User: The target is a DUF4440 domain-containing protein from Cupriavidus.

Target sequence: MTALLSRTRRTLLTALVVATSPALQAQTVEAPQQLAAANERLRAAMLAPDAAQLDALLHEHLTYGHSSAKVDTKGSLVKALLTGTSKFTRLDFSDQKIDVVGQVATIRYTFDADTHPAGKPPTAVHLQVLSVWLHQPSGWQLFARQAVTQPR

Starting minibinder: SAQEEYEERVFELMLPYFKSPEALQRYLDKLDRQDRKNPNYEQLQASQRRAAAALAAGQQPGQDDDDALY

Here is the predicted structure of the unmutated complex.
Amino acid sequence: MTALLSRTRRTLLTALVVATSPALQAQTVEAPQQLAAANERLRAAMLAPDAAQLDALLHEHLTYGHSSAKVDTKGSLVKALLTGTSKFTRLDFSDQKIDVVGQVATIRYTFDADTHPAGKPPTAVHLQVLSVWLHQPSGWQLFARQAVTQPR
Amino acid sequence: SAQEEYEERVFELMLPYFKSPEALQRYLDKLDRQDRKNPNYEQLQASQRRAAAALAAGQQPGQDDDDALY
């Protein structure tokens, strides 16, 4: 009884080093796939504001450049989203191009959205975005973003 | 003050996303500590203070899409 459990536990510990830990599986997922998932979590958290997701995804030194040339920090962006000062009713990312160099990545993509900020009329936007991501121990975080308006 | 009223409104609007007022306050304090480490913090704060002052003076910032946040 005890000897069998001990052998089974030792075998499982060896196997966990190789493959079975969720942390080990996360480490084996390719960086472009991790970045696509992080950018999708960002899209979802901007469309339906989620403080925990935004906190996890945004670097503390974030500069978030809007197409208006206004720049937000992590804190001002989170406040704008949670208060509805920045509000999306539809948000689509497409044509994502991901380039990874060590612990740094860029994602360039088309940002297509309907907006309805608090106290203002709704409008539609079509943007081209450059985003810069840093690989942190906790995952990829958005370090910088700049958008420019694009004609449809 | 106008700044205190703004902060109270932000707190009220954010509160539904948190388990308690204390949890929200801890999160706001964390965000402020993080933002103070941003190399651009002073410039961004100065810009926000100018925008708030313009609004308080009755000026219309962003009469077109210049102030849009996206």

Expert: All structures and effects on binding here are predictions, not measurements.

User: What does Q34E, in the binder's second helix, do?

Expert: The predicted effect is neutral, so the starting design remains the parent, the best design so far. Q34 lies against the target's E60 and K74 and hydrogen-bonds to K74. Glutamate turns that bond into a salt bridge, but also brings a negative charge near the target's D55 and E60. Attraction and repulsion may roughly cancel.

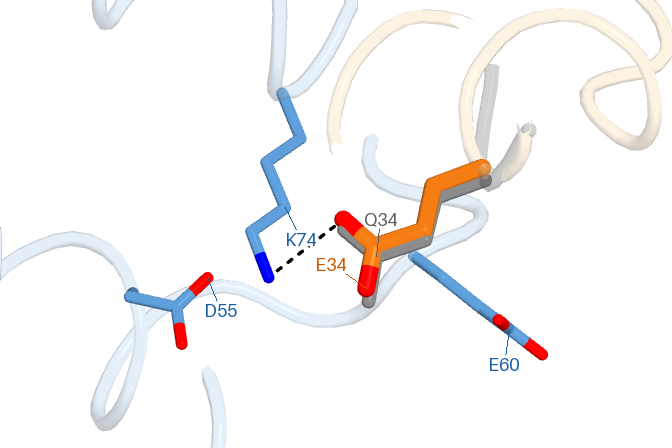
Q34E is shown with the old side chain in gray, the new one in orange, and target residues D55, E60 and K74 in blue. These views use one predicted model apiece and draw its polar contacts as dashes; some don't hold up in repeat predictions, and the text doesn't count them.

User: What about M14Y, in the first helix?

Expert: It is predicted to impair binding severely. M14 rests against the target's K79 and L82, whereas the tyrosine variant cannot be placed on the target with confidence. A flexible methionine may fit this helical surface in a way that a rigid ring cannot.

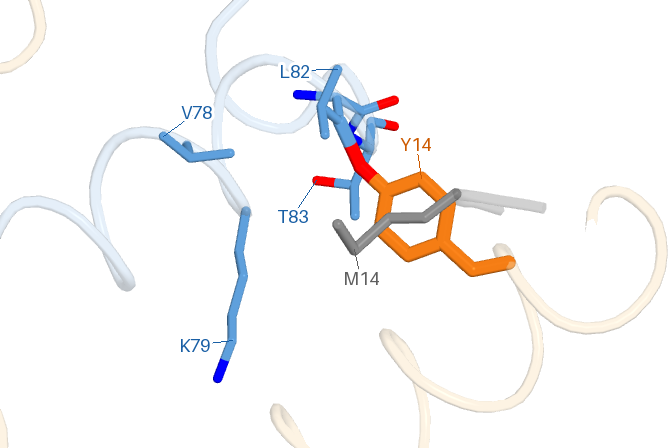
M14Y is shown with target residues V78, K79, L82 and T83.

User: And D67H, in the binder's tail?

Expert: It comes out level with the parent in the prediction. Both side chains only graze the target's S68. Nearby, the binder's D66 gains a salt bridge to target K120, while its L69 loses packing against target H66 and K70, and its Y70 against target F88. The tail seems to trade contacts without net benefit.

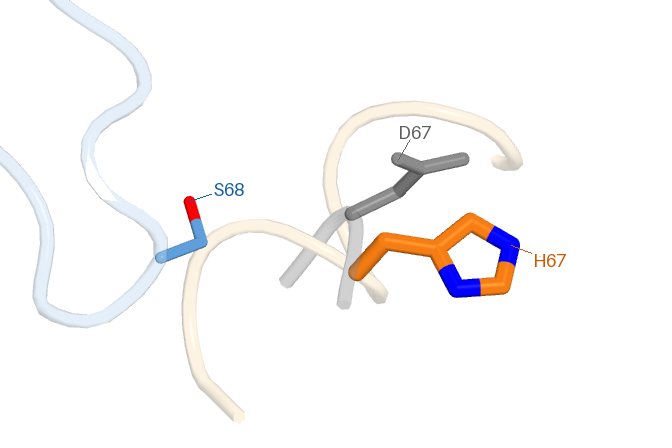
D67H appears beside target residue S68.

User: How does L13Y, in the first helix, fare?

Expert: It underperforms badly in silico. L13 sits against the target's T83, and with tyrosine no reliable bound arrangement emerges. The larger ring may be hard to accommodate, though there are no trustworthy new contacts to confirm that.

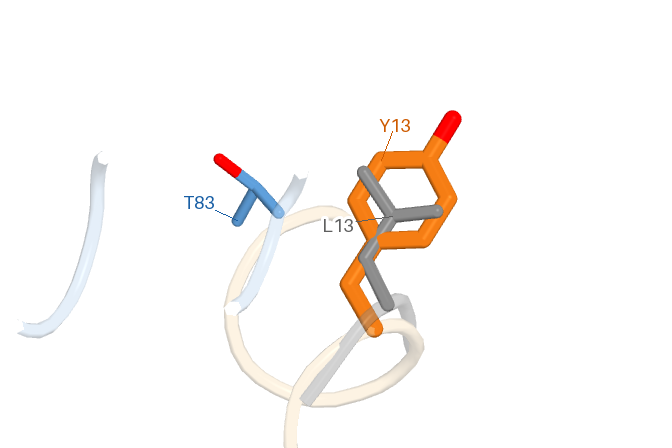
L13Y is shown with target residue T83.

User: What happens with N40F, at the start of the third helix?

Expert: It is predicted to improve binding greatly, and this variant becomes the parent. N40 hardly reaches the target's T63, while phenylalanine packs against both T63 and V71. These strand residues offer methyl groups, and covering them with a nonpolar ring plausibly explains the gain. It comes despite lost packing between binder V10 and target T83, and between binder N38 and target H61.

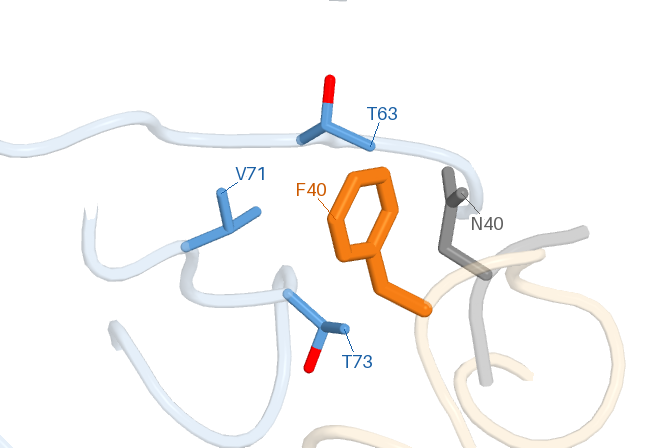
N40F appears with target residues T63, V71 and T73.

User: On that parent, what does D67Q do in the tail?

Expert: Predicted binding is essentially unchanged. Aspartate brushes the target's K120 and glutamine brushes its S68. Neither makes a substantial contact, which may be why removing the charge matters so little.

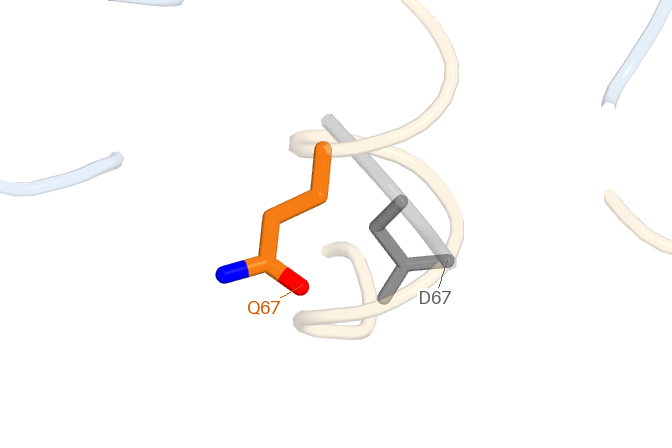
D67Q is shown with the old binder laid onto the new pose and no target residue close enough to draw.

User: What about Q48E, in the third helix?

Expert: It comes out ahead in the prediction and joins N40F in the parent. Q48 has no steady partner on the target, whereas glutamate just reaches the target's K79. Opposite charges attract even without close packing, so electrostatics is a reasonable explanation, although the direct contact is marginal. The binder's K37 also gains packing against target H61.

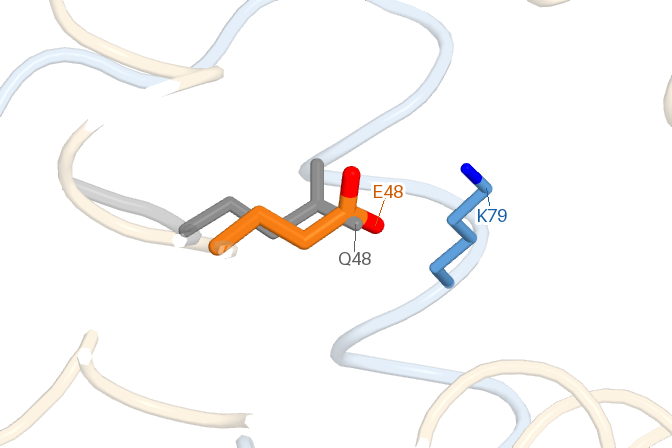
Q48E is shown with target residue K79.

User: And E48W at the same position?

Expert: The predicted effect is strongly negative, so E48 stays. The light contact with the target's K79 gives way to a complex too uncertain to interpret. Lost charge alone seems an incomplete explanation, since neutral glutamine allows a well-defined complex here. Tryptophan's bulk probably contributes.

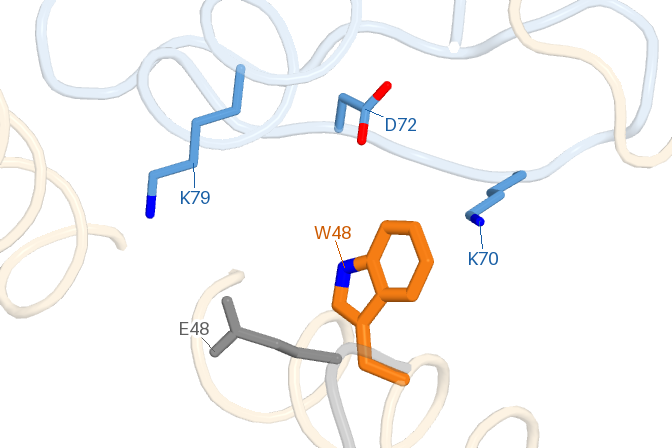
E48W appears with target residues K70, D72 and K79.

User: How does D35L, in the second helix, compare with the parent?

Expert: It comes out far behind in the prediction. D35 lies against the target's T73 and hydrogen-bonds to both T73 and the backbone of G75, at the start of a target helix. Aspartate suits such places, where backbone NH groups lack partners within the helix. Leucine's side chain cannot accept hydrogen bonds, which may be why the variant has no dependable placement.

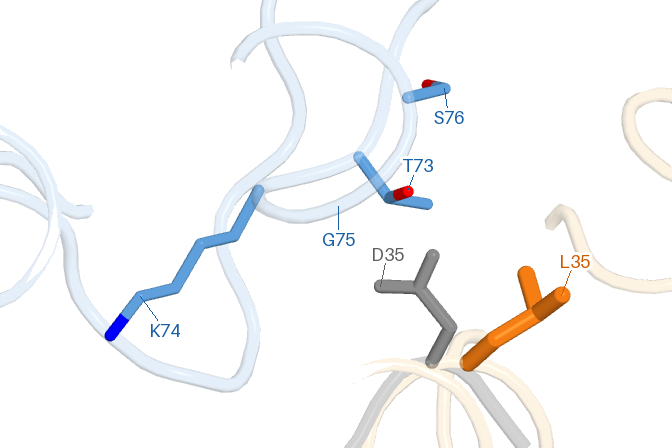
D35L is shown with target residues T73, K74, G75 and S76.

User: What does L13F do in the first helix?

Expert: It is predicted to impair binding sharply. Phenylalanine still meets the target's T83, as leucine does, but hydrogen bonds disappear between binder Y27 and target D55, and between the binder's Y70 backbone and target R145. Binder N38 gains a bond to the backbone of target H61, and binder E48 a salt bridge to target K79, apparently without compensating. Taken with L13Y, this suggests that an aromatic ring here disturbs how the binder sits.

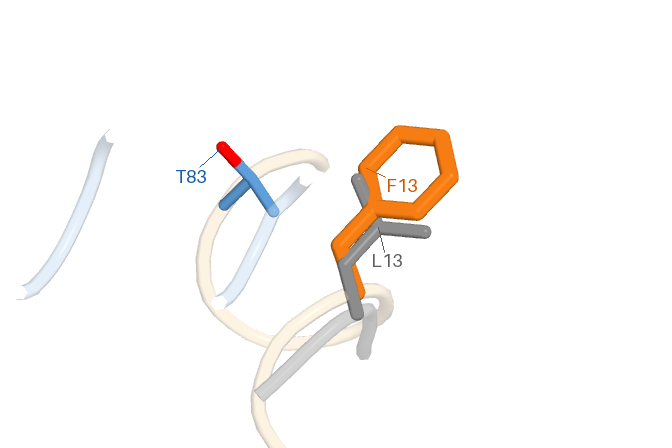
L13F appears beside target residue T83.

User: What about Q63D, in the tail?

Expert: It performs much like the parent in silico. Q63 touches the target's K120, while the shorter aspartate finds no lasting contact despite its complementary charge. A salt bridge appears between binder E48 and target K79, so the lost contact may be either offset or unimportant.

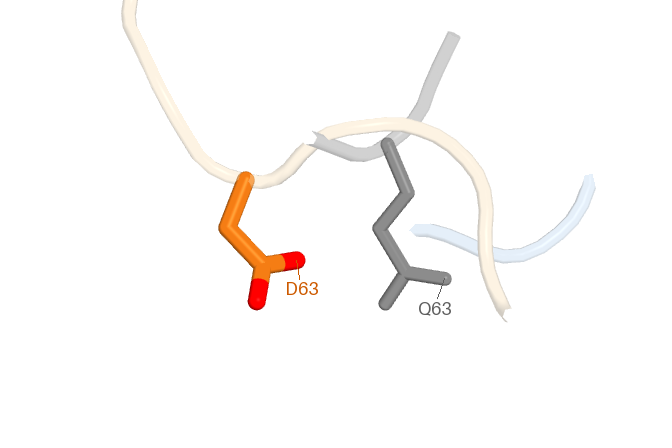
Q63D is shown with the old binder laid onto the new pose and no target residue near enough to draw.

User: And Q60I, earlier in that loop?

Expert: The prediction shows no clear difference. Both side chains lie against the target's G119, and binder D67 picks up contact with target K70. A loop glycine offers little nonpolar surface, so isoleucine may have little to bury.

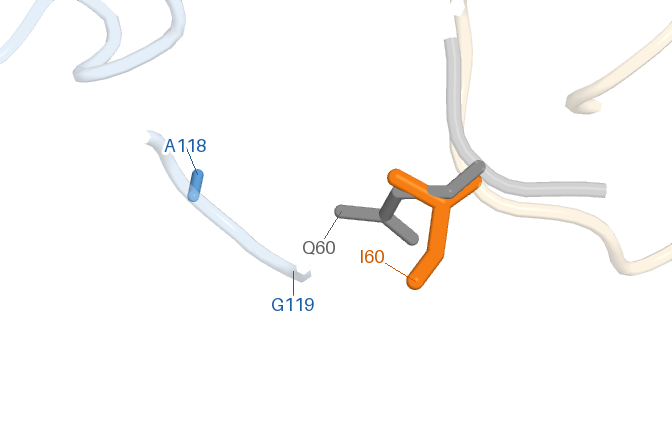
Q60I appears with target residues A118 and G119.

User: How does D67T fare in the tail?

Expert: Its predicted effect is neutral. A glancing contact with the target's K120 is replaced by packing against its T85, without evident benefit. Histidine, glutamine and threonine all match aspartate here, suggesting that this side chain contributes little.

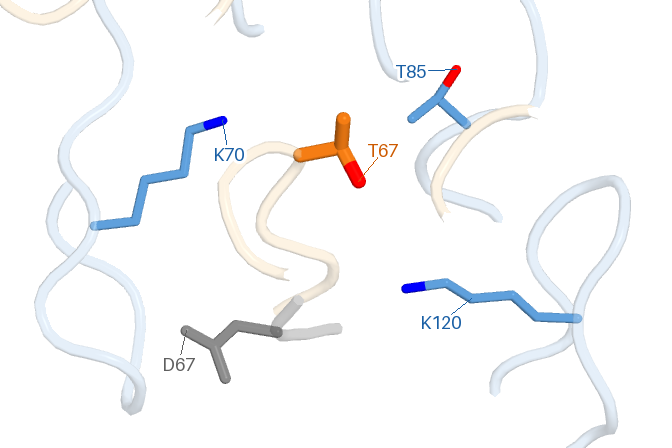
D67T is shown with target residues K70, T85 and K120, with the old binder laid onto the new pose.

User: What does Q34E do now that the parent carries F40 and E48?

Expert: It again comes out even in the prediction, and Q34 stays. In this parent, glutamine rests only against the target's E60. Glutamate keeps that contact and adds a salt bridge to target K74, but the acidic D55 and E60 beside it probably offset the attraction, as in the first trial.

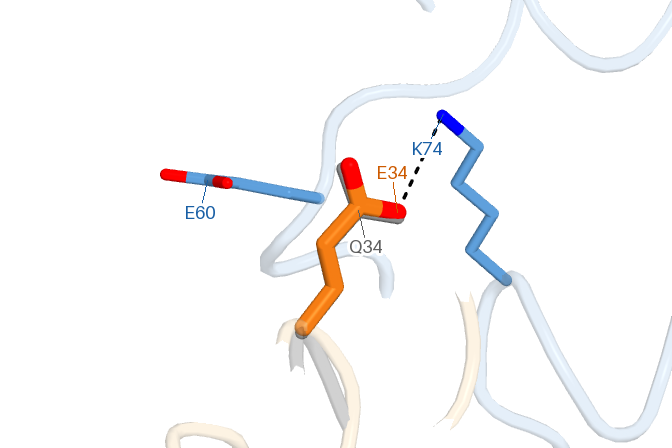
Q34E appears with target residues E60 and K74.

User: What about L44V, in the third helix?

Expert: It outperforms the parent in silico, and the change is carried forward. Leucine touches the target's T73 and S76, while valine touches only S76. The gains lie elsewhere: binder N38 hydrogen-bonds to the backbone of target H61, binder S47 hydrogen-bonds to target K70, and binder E48 forms a salt bridge with target K79. Replacing leucine may let the helix settle so that its neighbors engage better.

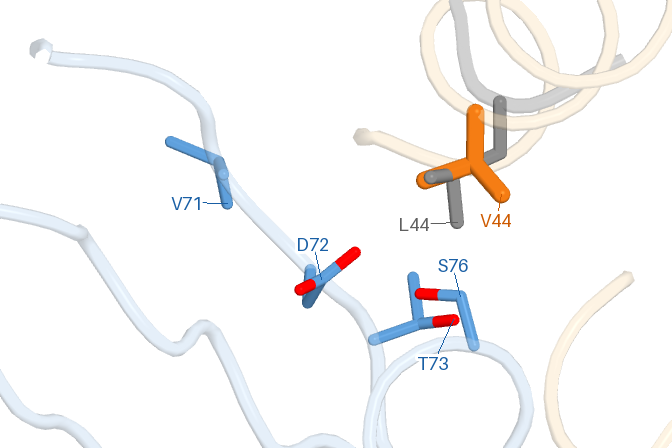
L44V is shown with target residues V71, D72, T73 and S76.

User: And K30Q, in the second helix?

Expert: Predicted binding holds steady, and the parent keeps K30. Lysine's salt bridge to the target's D55 becomes a hydrogen bond from glutamine. A neutral donor seems to serve that aspartate about as well as a charged one.

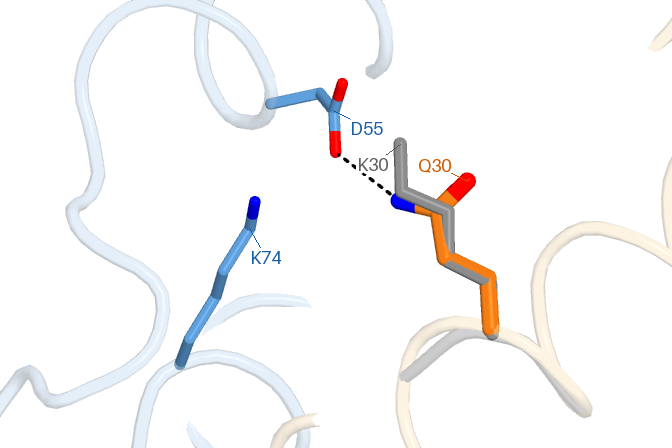
K30Q appears with target residues D55 and K74.

User: What happens with V44P, in the third helix?

Expert: The predicted effect is large and negative. Valine's contact with the target's S76 is lost, and proline makes no stable replacement. Binder F40 also loses target V71 and binder K37 loses target H61, although binder N38 now packs against H61. Proline lacks the backbone NH used in helical hydrogen bonding, so it may distort the segment that presents F40.

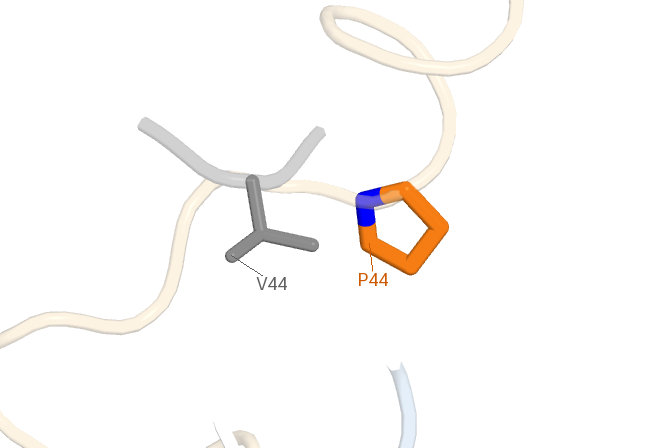
V44P is shown with the old binder laid onto the new pose and no target residue within drawing range.

User: How does D35H do in the second helix?

Expert: It comes out behind in the prediction. Histidine preserves the packing and hydrogen bond with the target's T73, but loses the bond to its G75 backbone. Binder Y27 also loses its hydrogen bond to target D55. Keeping part of aspartate's polar role may explain why the setback is milder than with leucine.

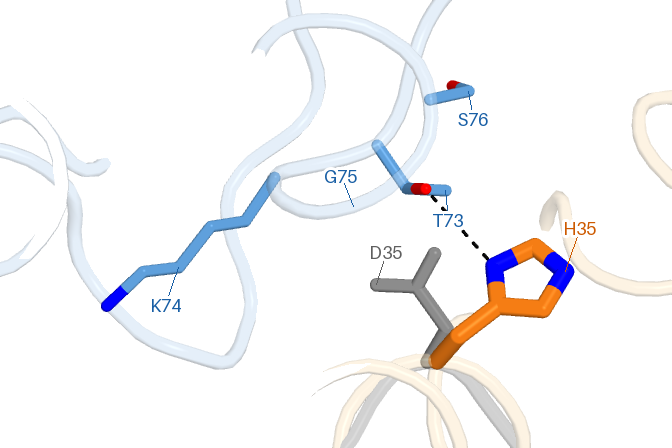
D35H appears with target residues T73, K74, G75 and S76.

User: And V44Q, in the third helix?

Expert: It roughly ties with the parent in silico, so V44 stays. Glutamine retains packing against the target's S76 and hydrogen-bonds to its D72, S76 and V71 backbone, while binder S47 loses its bond to target K70. That loss, along with the cost of stripping water from a polar side chain, may cancel the new bonds. Glutamine's result also suggests that small size is not required here.

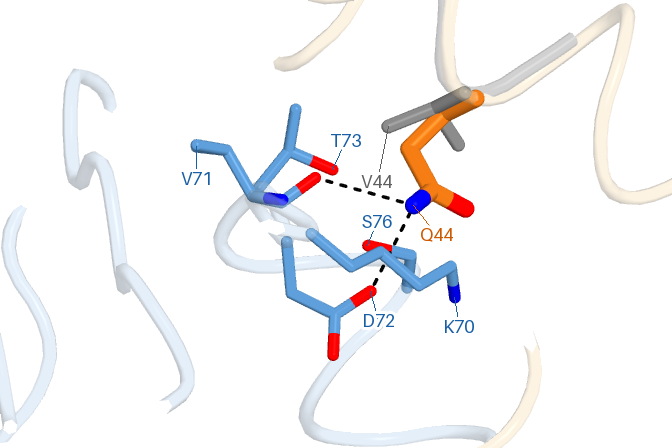
V44Q is shown with target residues K70, V71, D72, T73 and S76.

User: Which design is best overall, and what does this target want from a binder?

Expert: The best design carries N40F, L44V and Q48E. It comes out far ahead of the start in the prediction, with a confidently modelled interface.

Its sequence is: SAQEEYEERVFELMLPYFKSPEALQRYLDKLDRQDRKNPFYEQVQASERRAAAALAAGQQPGQDDDDALY

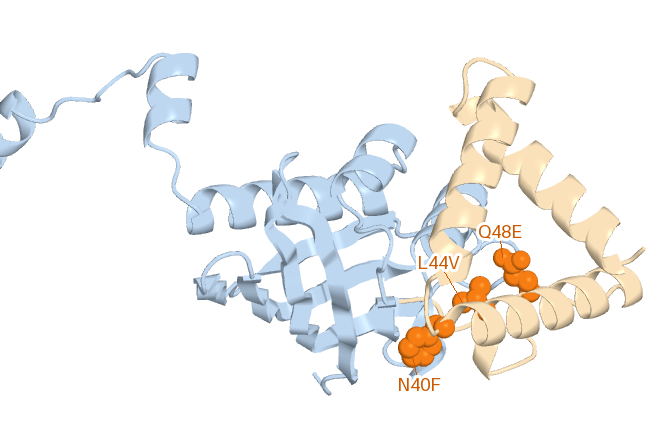
The final complex is shown with the target in pale blue, the binder in pale orange, and side chains that differ from the start as orange spheres.

The predictions favor a nonpolar ring at binder position 40, covering the target's T63 and V71, and aspartate at 35, bonding to the target's T73 and G75 backbone. They favor glutamate at 48, facing target K79, and valine or glutamine at 44, against target S76. In the first helix, they prefer the nonaromatic L13 and M14 against the target's K79, L82 and T83.

The binder's Y17, Y27, L31, L69 and Y70 also line the modelled interface, but no trial tests their preferences. Binder positions 30 and 34 accept the polar alternatives tried, and the changes at 60, 63 and 67 make little predicted difference.

The predictions argue against aromatic rings at binder position 13, tyrosine at 14, tryptophan at 48, proline at 44, and replacing D35 with leucine or histidine.